Shaping a minibinder against a VbhA domain protein

The surface we are covering is a mostly helical face of an antitoxin VbhA domain-containing protein from Actinomycetes. It mixes hydrophobic side chains with acidic and basic ones, and takes in a short loop between helices.

The target's sequence is MYTFGYTLGMLIETLSVREARAQLSEALARFRRGDRRPVRVGSHRKTEAVLVPIGVFEELTAERARSLADADASLRAEGQTGSAPADAIMQSWSRGELSTAQMRDQIRALHNVA

Our 69-residue starting binder is DISTEFSIILKRLFKRMGRNASHAEEIFKLFEDEEIEEFRASAKSEDGFTDEIRVIYVLMLLLLQDDDE

Structure prediction before any mutation:
């Protein structure tokens, strides 16, 4: 059974770096028990980052990976193949390493030199 | 005319997947005119056209995965 007030504060409030460091082991233990709720880190006025279980991260990116795989298969059937640099950008995007806006910017930069 | 070129390819891709081709055109129209012009500017090279079609198609597939809306 949780210490409800303490655990809830960790889940709702944004932790400072010091607080996050002090509570990291507890956060990881909570994730191992199946809790999927993020731990928020930053300042008292602004969350800058979150810790999430790896499974949550993978689920959030699975739709991107599936969309990319489907698009690639359909284009191959039309006889079209993306360029190698674009493939790398799309793979990074599918893993959540790029935002959609960043991905679109990088693809445009590949081909819009003028 | 840029929407014509992309729309033809997207409709063909959607038909290949067994989806309604008019649904693809409807979703494509949700992009802003400025976004479409940016895609067209990137697509002027041979590789650029294919790479941009993939981007558009990927984003449209994501929208369809949320088609309960």
């Amino acid at each position: 059974m949780y210490t409800f007030g303490y655990t809830l504060g960790m889940l709702i409030e944004t932790l400072s770096v010091r607080e996050a460091r002090a509570q990291l082991s507890e956060a990881l233990a909570r994730f191992r028990r199946g809790d999927r709720r993020p731990v928020r880190v930053g300042s008292h006025r602004k969350t800058e980052a979150v810790l999430v279980p790896i499974g949550v991260f993978e689920e959030l990116t699975a739709e991107r990976a599936r969309s990319l795989a489907d698009a690639d298969a359909s284009l191959r059937a039309e006889g079209q193949t993306g360029s190698a640099p674009a493939d790398a950008i799309m793979q990074s995007w599918s893993r959540g390493e790029l935002s959609t806006a960043q991905m679109r910017d990088q693809i445009r930069a590949l081909h819009n030199v003028a | 005319d840029i929407s014509t070129e992309f729309s033809i390819i997207l409709k063909r891709l959607f038909k290949r997947m067994g989806r309604n081709a008019s649904h693809a055109e409807e979703i494509f129209k949700l992009f802003e005119d400025e976004e479409i012009e940016e895609f067209r500017a990137s697509a002027k090279s041979e590789d650029g056209f294919t790479d941009e079609i993939r981007v558009i198609y990927v984003l449209m597939l994501l929208l369809l995965q949320d088609d309960d809306e």

All the structures and outcomes here are computed, and none has been measured in an experiment.

The binder lays its fourth helix across the target's L68, A71, L75, M90, W93, M103 and I107. Its first helix reaches the target's E78, and its third faces the target's R104 and R108. A script chooses the mutations, always in the binder, and each variant is built on and compared with the best design so far, the incumbent.

We begin with L13Q/I36A/E52F/Y57L. In helix 1, L13 rests on the target's S74 and E78, while I36 in helix 3 has no lasting contact. In helix 4, E52 grazes the target's I107 and R108, and Y57 lies on its A71 and S74. This variant is predicted to engage the target more strongly than the starting design, and becomes the incumbent. F52 now spreads over the target's I107, R108, H111 and V113, L57 sits on A71 and L75, and Q13 makes only glancing contact. The ring covering that largely nonpolar patch is a plausible reason, though the four mutations share the credit.

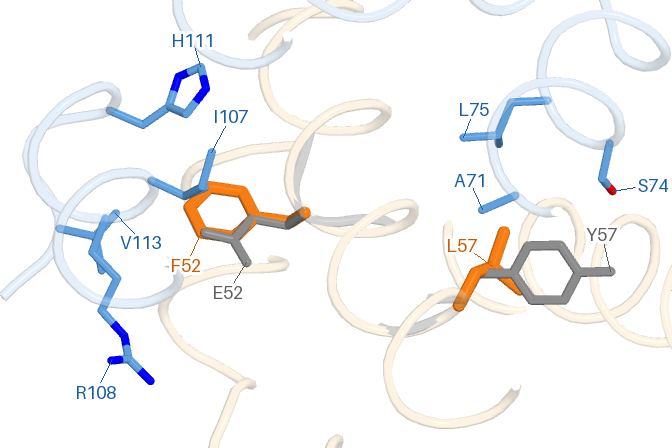
E52F and Y57L near the target's A71, L75, I107 and H111, with old side chains in gray, new ones in orange and target residues in blue. The close-ups each come from a single predicted structure, whose polar contacts are dashed; a bond that most other predictions lack is treated as absent in the text.

Next comes D51H/R54L/L62R/Q65N, all in helix 4. D51 hydrogen bonds to the target's S83 and H111, and R54 forms salt bridges with its D72 and D87. L62 lies against the target's E63, S67 and W93, and Q65 skims the same end of the site. In the presence of these mutations, predicted binding appears greatly diminished. No reliable complex emerges, so we have no new contacts to read, but losing two polar anchors while putting a charge beside a tryptophan could well be too much.

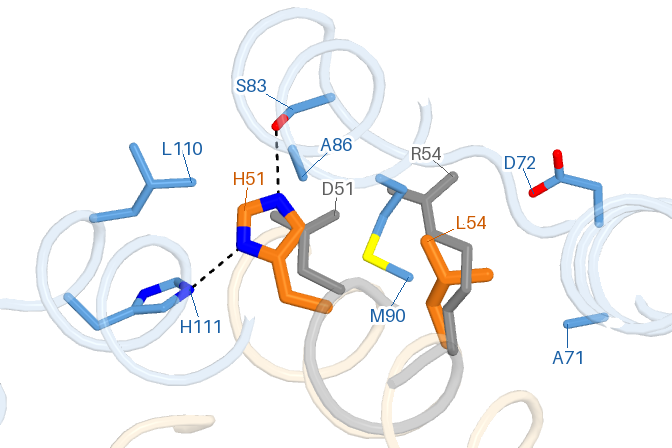
R54L and D51H with the target's D72, S83, M90 and H111.

In E38M/G48S/D51T/L59V, the binder's E38 starts out paired with the target's R108, G48 brushes H111, D51 holds S83 and H111, and L59 touches T100. With the incumbent as the baseline, the set sharply lowers predicted affinity. Again the binder finds no dependable placement. Both this variant and the previous one remove D51, which casts suspicion on that change without isolating it.

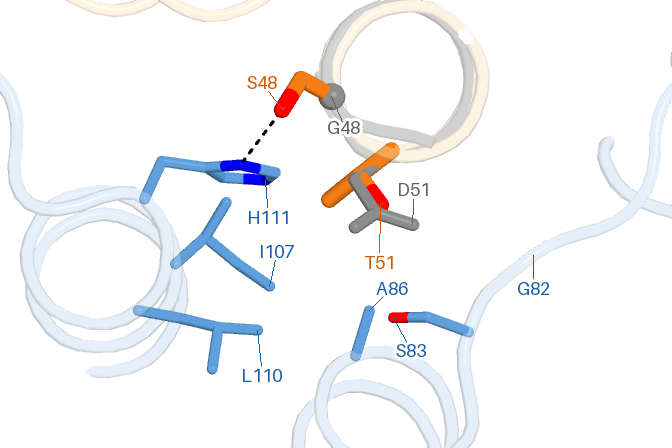
D51T and G48S beside the target's S83, A86 and H111.

Now take I8V/Q13K/L61I/Q65E. I8 has no regular partner, Q13 and Q65 make only light contacts, and L61 rests on the target's S67, D70 and A71. The variant is expected to engage the target about as strongly as the incumbent, which stays. I61 keeps the same neighbors, K13 gains a salt bridge to the target's D70, and E65 sits near its similarly charged E63. Those electrostatic changes may cancel, or both may matter little.

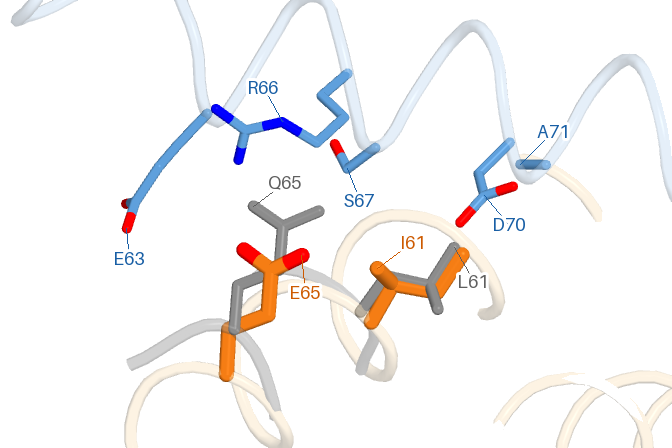
L61I and Q65E alongside the target's E63, S67, D70 and A71.

S42A/T50A changes a helix 3 serine with no stable contact and a helix 4 threonine that lies on the target's loop at Q80, T81 and G82. With this pair, modelled binding appears enhanced, and we carry both forward. A50 only skims the loop, and the binder's V58 picks up the target's A71. The contacts do not clearly explain the gain, although alanine favors helices and might steady the binder.

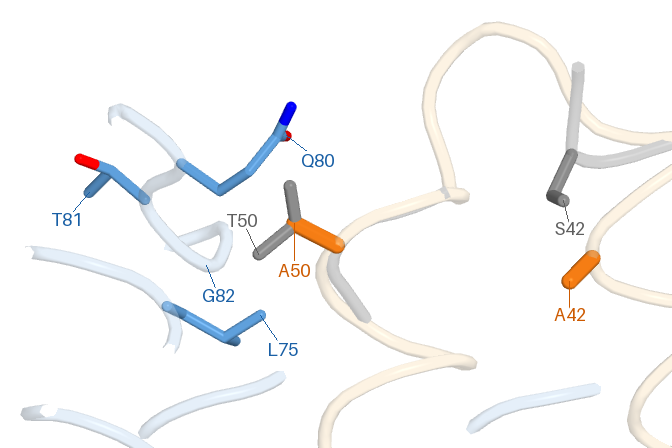
T50A and S42A, with the target's L75, Q80, T81 and G82.

Consider R54F/E69R. Besides its two salt bridges, R54 lies along the target's L68, L75 and M90, while the binder's terminal E69 is near the target's E63. Relative to the new incumbent, the pair lowers predicted affinity. F54 retains the hydrophobic contacts but cannot pair with the target's acids, and R69 finds no partner. The lost salt bridges seem the likelier cause, since a ring leaves those carboxylates uncompensated.

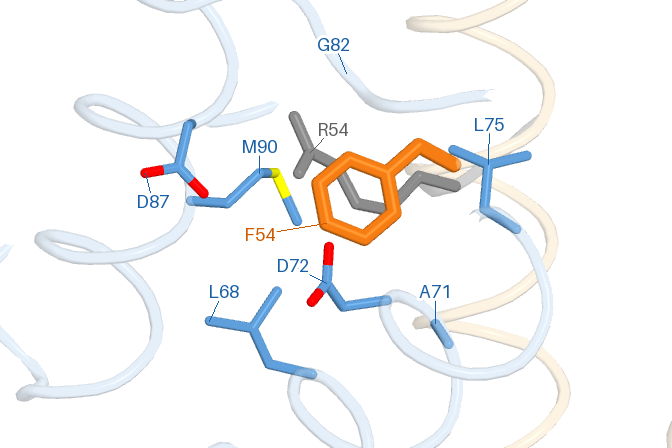
R54F among the target's L68, D72, L75, D87 and M90.

In S45Q/V55W/Q65S, the binder's loop residue S45 grazes the target's H111, V55 nestles against M103 and I107, and Q65 hydrogen bonds to R66. This variant is computed to engage the target far less strongly than the incumbent. Q45 gains hydrogen bonds to H111 and S65 loses the bond to R66, while W55 leaves both of valine's partners for the target's R104. Tryptophan is probably too bulky for that spot.

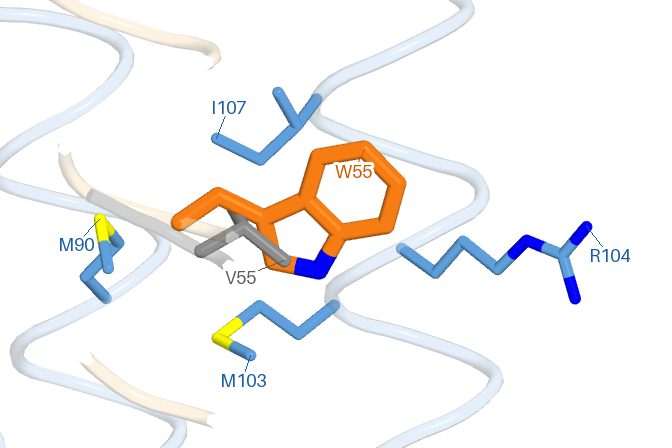
V55W with the target's M90, M103, R104 and I107.

F49H/D51R/Q65Y replaces the binder's contact with the target's Q80, its hydrogen bonds to S83 and H111, and its bond to R66, respectively. Predicted binding appears severely diminished, and no convincing arrangement of the two proteins results. A long, positive arginine is presumably a poor substitute where a short carboxylate accepts hydrogen bonds, though the other mutations may contribute.

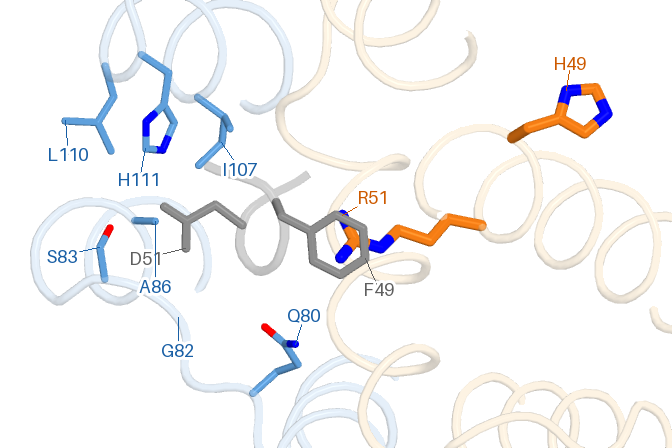
D51R and F49H, with the variant overlaid on the earlier design's pose, near the target's Q80, S83 and H111.

Then we have I9R/G48T/D51S/F52D. I9 touches the target's E78, and G48, D51 and F52 gather around its H111, with F52 also covering I107, R108 and V113. Against the incumbent, these mutations lower expected affinity drastically. The modelled complex is too uncertain to inspect. Stripping both the hydrogen-bonding carboxylate and the aromatic cover from the neighborhood of H111 is a reasonable explanation.

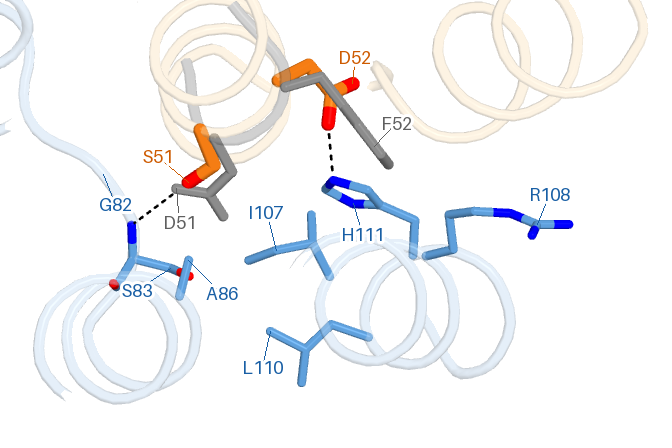
D51S and F52D near the target's S83, I107, R108 and H111.

D51Q/D66K alters that same aspartate, which touches the target's A86 as well as bonding to S83 and H111, and also the binder's D66, which sits near the target's E63. The variant is predicted to engage the target less strongly than the incumbent. Q51 keeps only the contact with A86, and K66 hardly reaches E63. Removing a repulsion ought to be harmless, so the missing hydrogen bonds look like the cost.

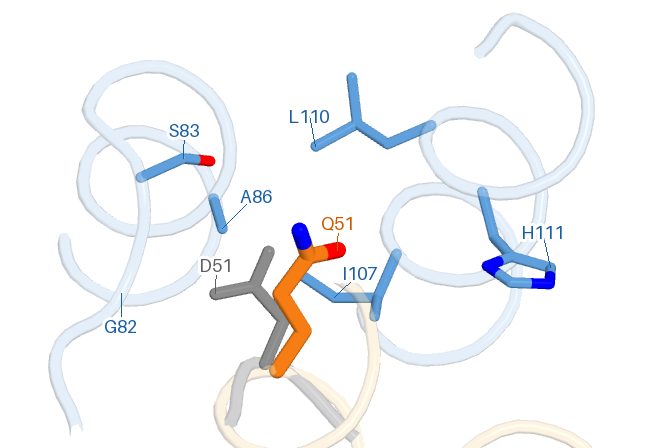
D51Q with the target's S83, A86 and H111.

In R12K/E38D/F49Q/A50I, R12 is paired with the target's E78, E38 is paired with R104 and R108, and F49 and A50 border the loop at Q80. With these mutations, computed binding appears diminished. K12 and D38 preserve the salt bridges, while Q49 lets go of Q80 and I50 takes it up. Elsewhere the binder's I9, R16 and R54 each lose a contact, so the binder may sit less well, but no single culprit stands out.

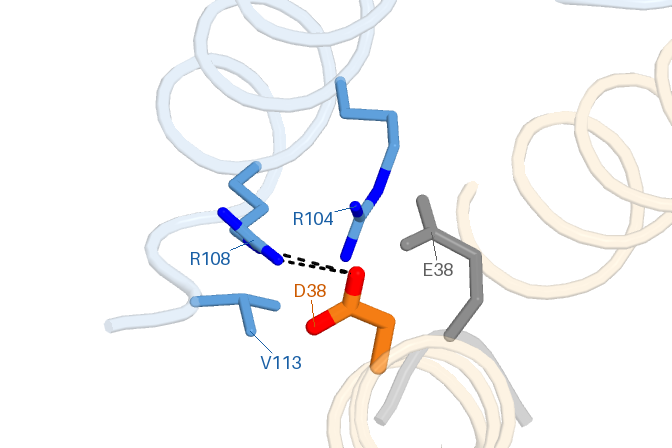
E38D facing the target's R104, R108 and V113.

L59Q/Q65A changes a leucine resting on the target's T100 and the glutamine touching its E63 and R66. The pair keeps predicted affinity near baseline, and the incumbent remains. Q59 still reaches T100, whereas A65 makes no lasting contact. Apparently position 59 can take a polar side chain, and the hydrogen bond to R66 is dispensable.

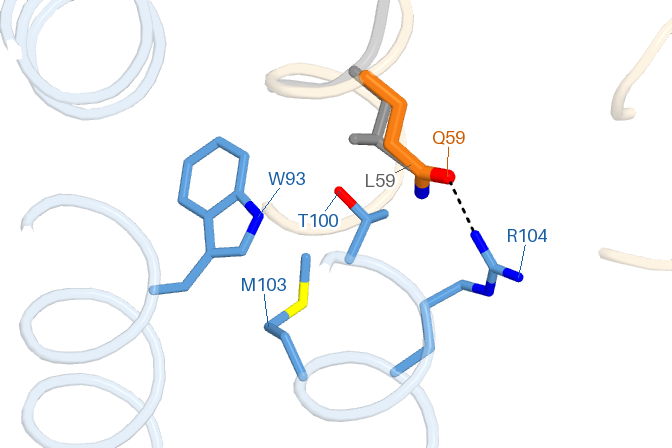
L59Q near the target's W93, T100, M103 and R104.

R54K/V55L/L62E/Q65E runs along helix 4, from the arginine bridging the target's D72 and D87, through the valine on M103 and I107, to the leucine on W93 and the glutamine beside E63. This variant is expected to engage the target less strongly than the incumbent. K54 keeps both salt bridges but loses the target's L68, and L55 adds R104. E62 and E65 both bring negative charge close to the target's E63. Repulsion and a poorer fit may each play a part.

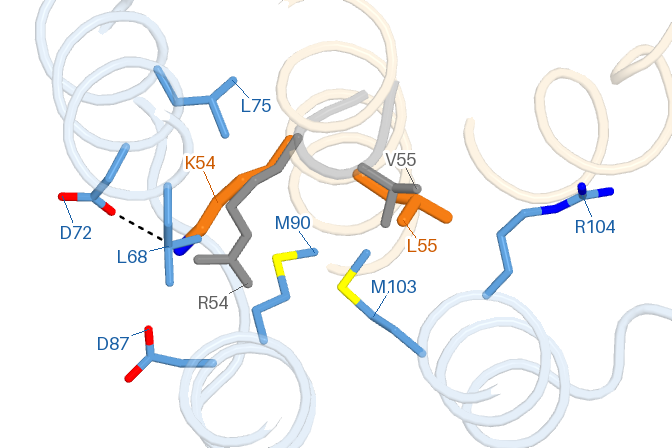
R54K and V55L with the target's L68, D72, D87, M103 and R104.

Turn to R16I/F52L/R54Y. R16 hydrogen bonds to the target's S74, F52 covers the patch around I107 and H111, and R54 holds D72 and D87. In their new form, these positions leave predicted binding greatly diminished. Neither I16 nor L52 keeps a consistent contact. Y54 makes broad contact and hydrogen bonds to D87, but has no charge to offer. Leucine seems too short to do phenylalanine's job, probably compounding the loss of the salt bridges.

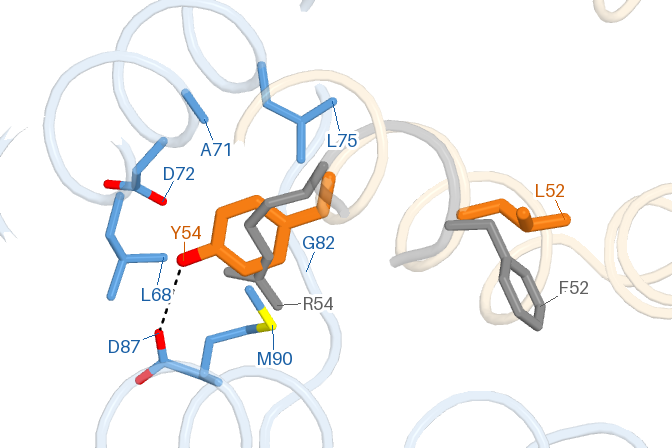
R54Y and F52L, with the target's L68, D72, L75, D87 and M90.

E35D/E38D/V55L shortens the two helix 3 acids that pair with the target's R104 and R108, and enlarges the valine on M103 and I107. Compared with the incumbent, it lowers modelled affinity. Both arginines still find partners, and L55 adds the target's M90 and R104, yet the binder's R16, A41 and L59 lose contacts. The larger side chain may push its surroundings out of place, although the shorter acids could also be responsible.

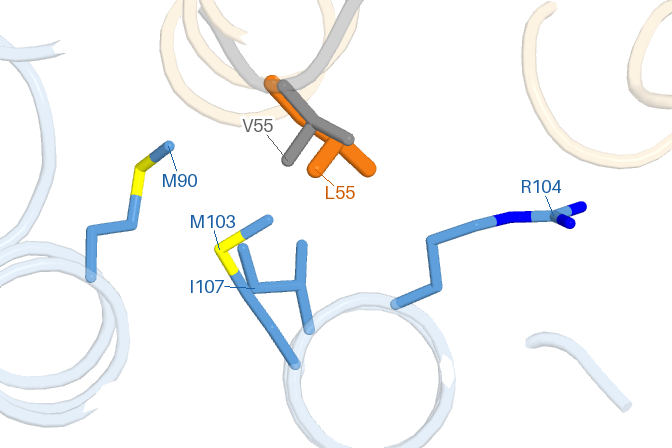
V55L among the target's M90, M103, R104 and I107.

With E35L/F52R/R54E/D66M we change the acid paired with the target's R104, the ring on I107 and R108, the arginine between D72 and D87, and the acid near E63. The variant is predicted to engage the target far less strongly, and it has no trustworthy docked structure. If the binder stayed put, E54 would face two acids and R52 would approach the target's R108, so repulsion is a likely factor.

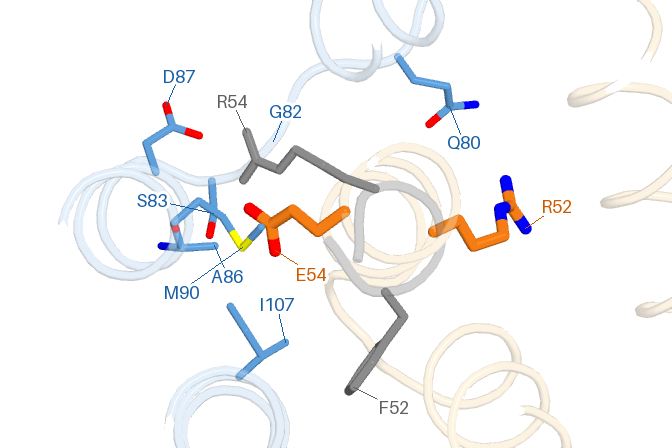
R54E and F52R, with the variant overlaid on the earlier design's pose, near the target's D87, M90 and I107.

In R12K/R16E/G48L/L61M, the two arginines contact the target's E78 and S74, G48 skims H111, and L61 lies on D70 and A71. With these mutations, expected binding appears diminished. K12 keeps its salt bridge, L48 presses on H111 and M61 adds S67, but E16 loses S74, and the binder's V58 and L59 give up contacts. An acid near the target's E78 may be unwelcome, and the bulkier residues may disturb how helix 4 sits.

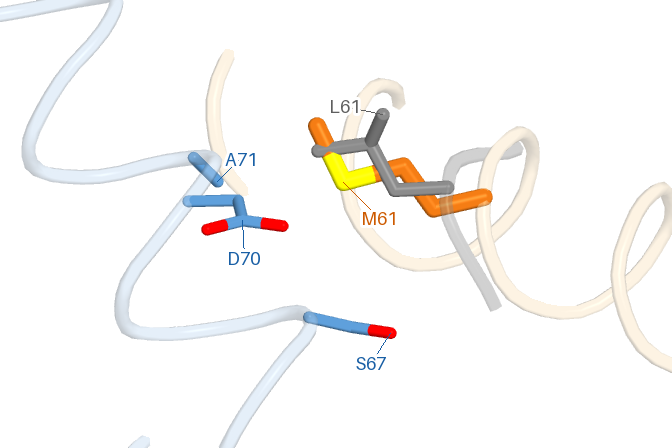
L61M beside the target's S67, D70 and A71.

N20R/F39L/L64I changes residues in a loop, helix 3 and helix 4, none of which is in sustained contact with the target. With the incumbent as the baseline, the set raises predicted affinity and takes its place. The new side chains also stay off the target. Elsewhere, the binder's Q13 settles on the target's S74, I53 meets L75, and Q65 bonds to the backbone of E63, while R12 and L62 each lose some packing. The effect is presumably indirect, and the contacts do not establish its cause.

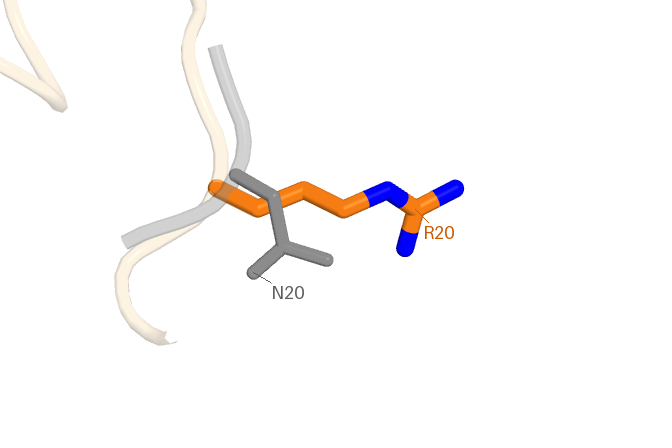
N20R, with no target residue near enough to be drawn.

That variant is the best overall. It carries L13Q/I36A/E52F/Y57L, S42A/T50A and N20R/F39L/L64I, its interface is modelled with confidence, and it is predicted to bind far better than the starting design.

Its sequence is DISTEFSIILKRQFKRMGRRASHAEEIFKLFEDEEAEELRAAAKSEDGFADFIRVILVLMLLLIQDDDE

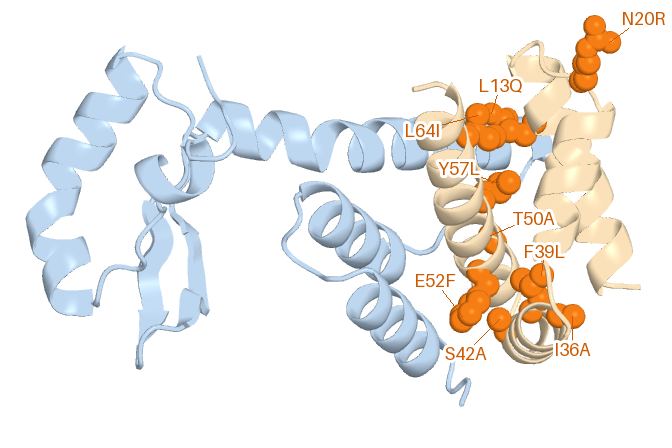
The whole final complex, with the target in pale blue, the binder in pale orange and the side chains that differ from the start as orange spheres.

So what does this target want? The predictions favor a helix with aspartate at binder position 51, bonding to the target's S83 and H111, and arginine at 54, pairing with its D72 and D87 while lying along L68, L75 and M90. Every variant that replaces either does worse, though always alongside other mutations. They also favor phenylalanine at 52 over the target's I107 and H111, a compact valine at 55, and aliphatic side chains at 57, 58, 61 and 62 along the stretch running from the target's L75 to W93.

Around this core, the favored design keeps glutamates at 35 and 38 for the target's R104 and R108, arginines at 12 and 16 for its E78 and S74, and a small residue at 50. Binder positions 59 and 65 look more forgiving. The predictions argue against extra bulk at 55, charge at 52 or 62, and giving up the polar bonds at 51 and 54, even for a side chain that touches more of the target.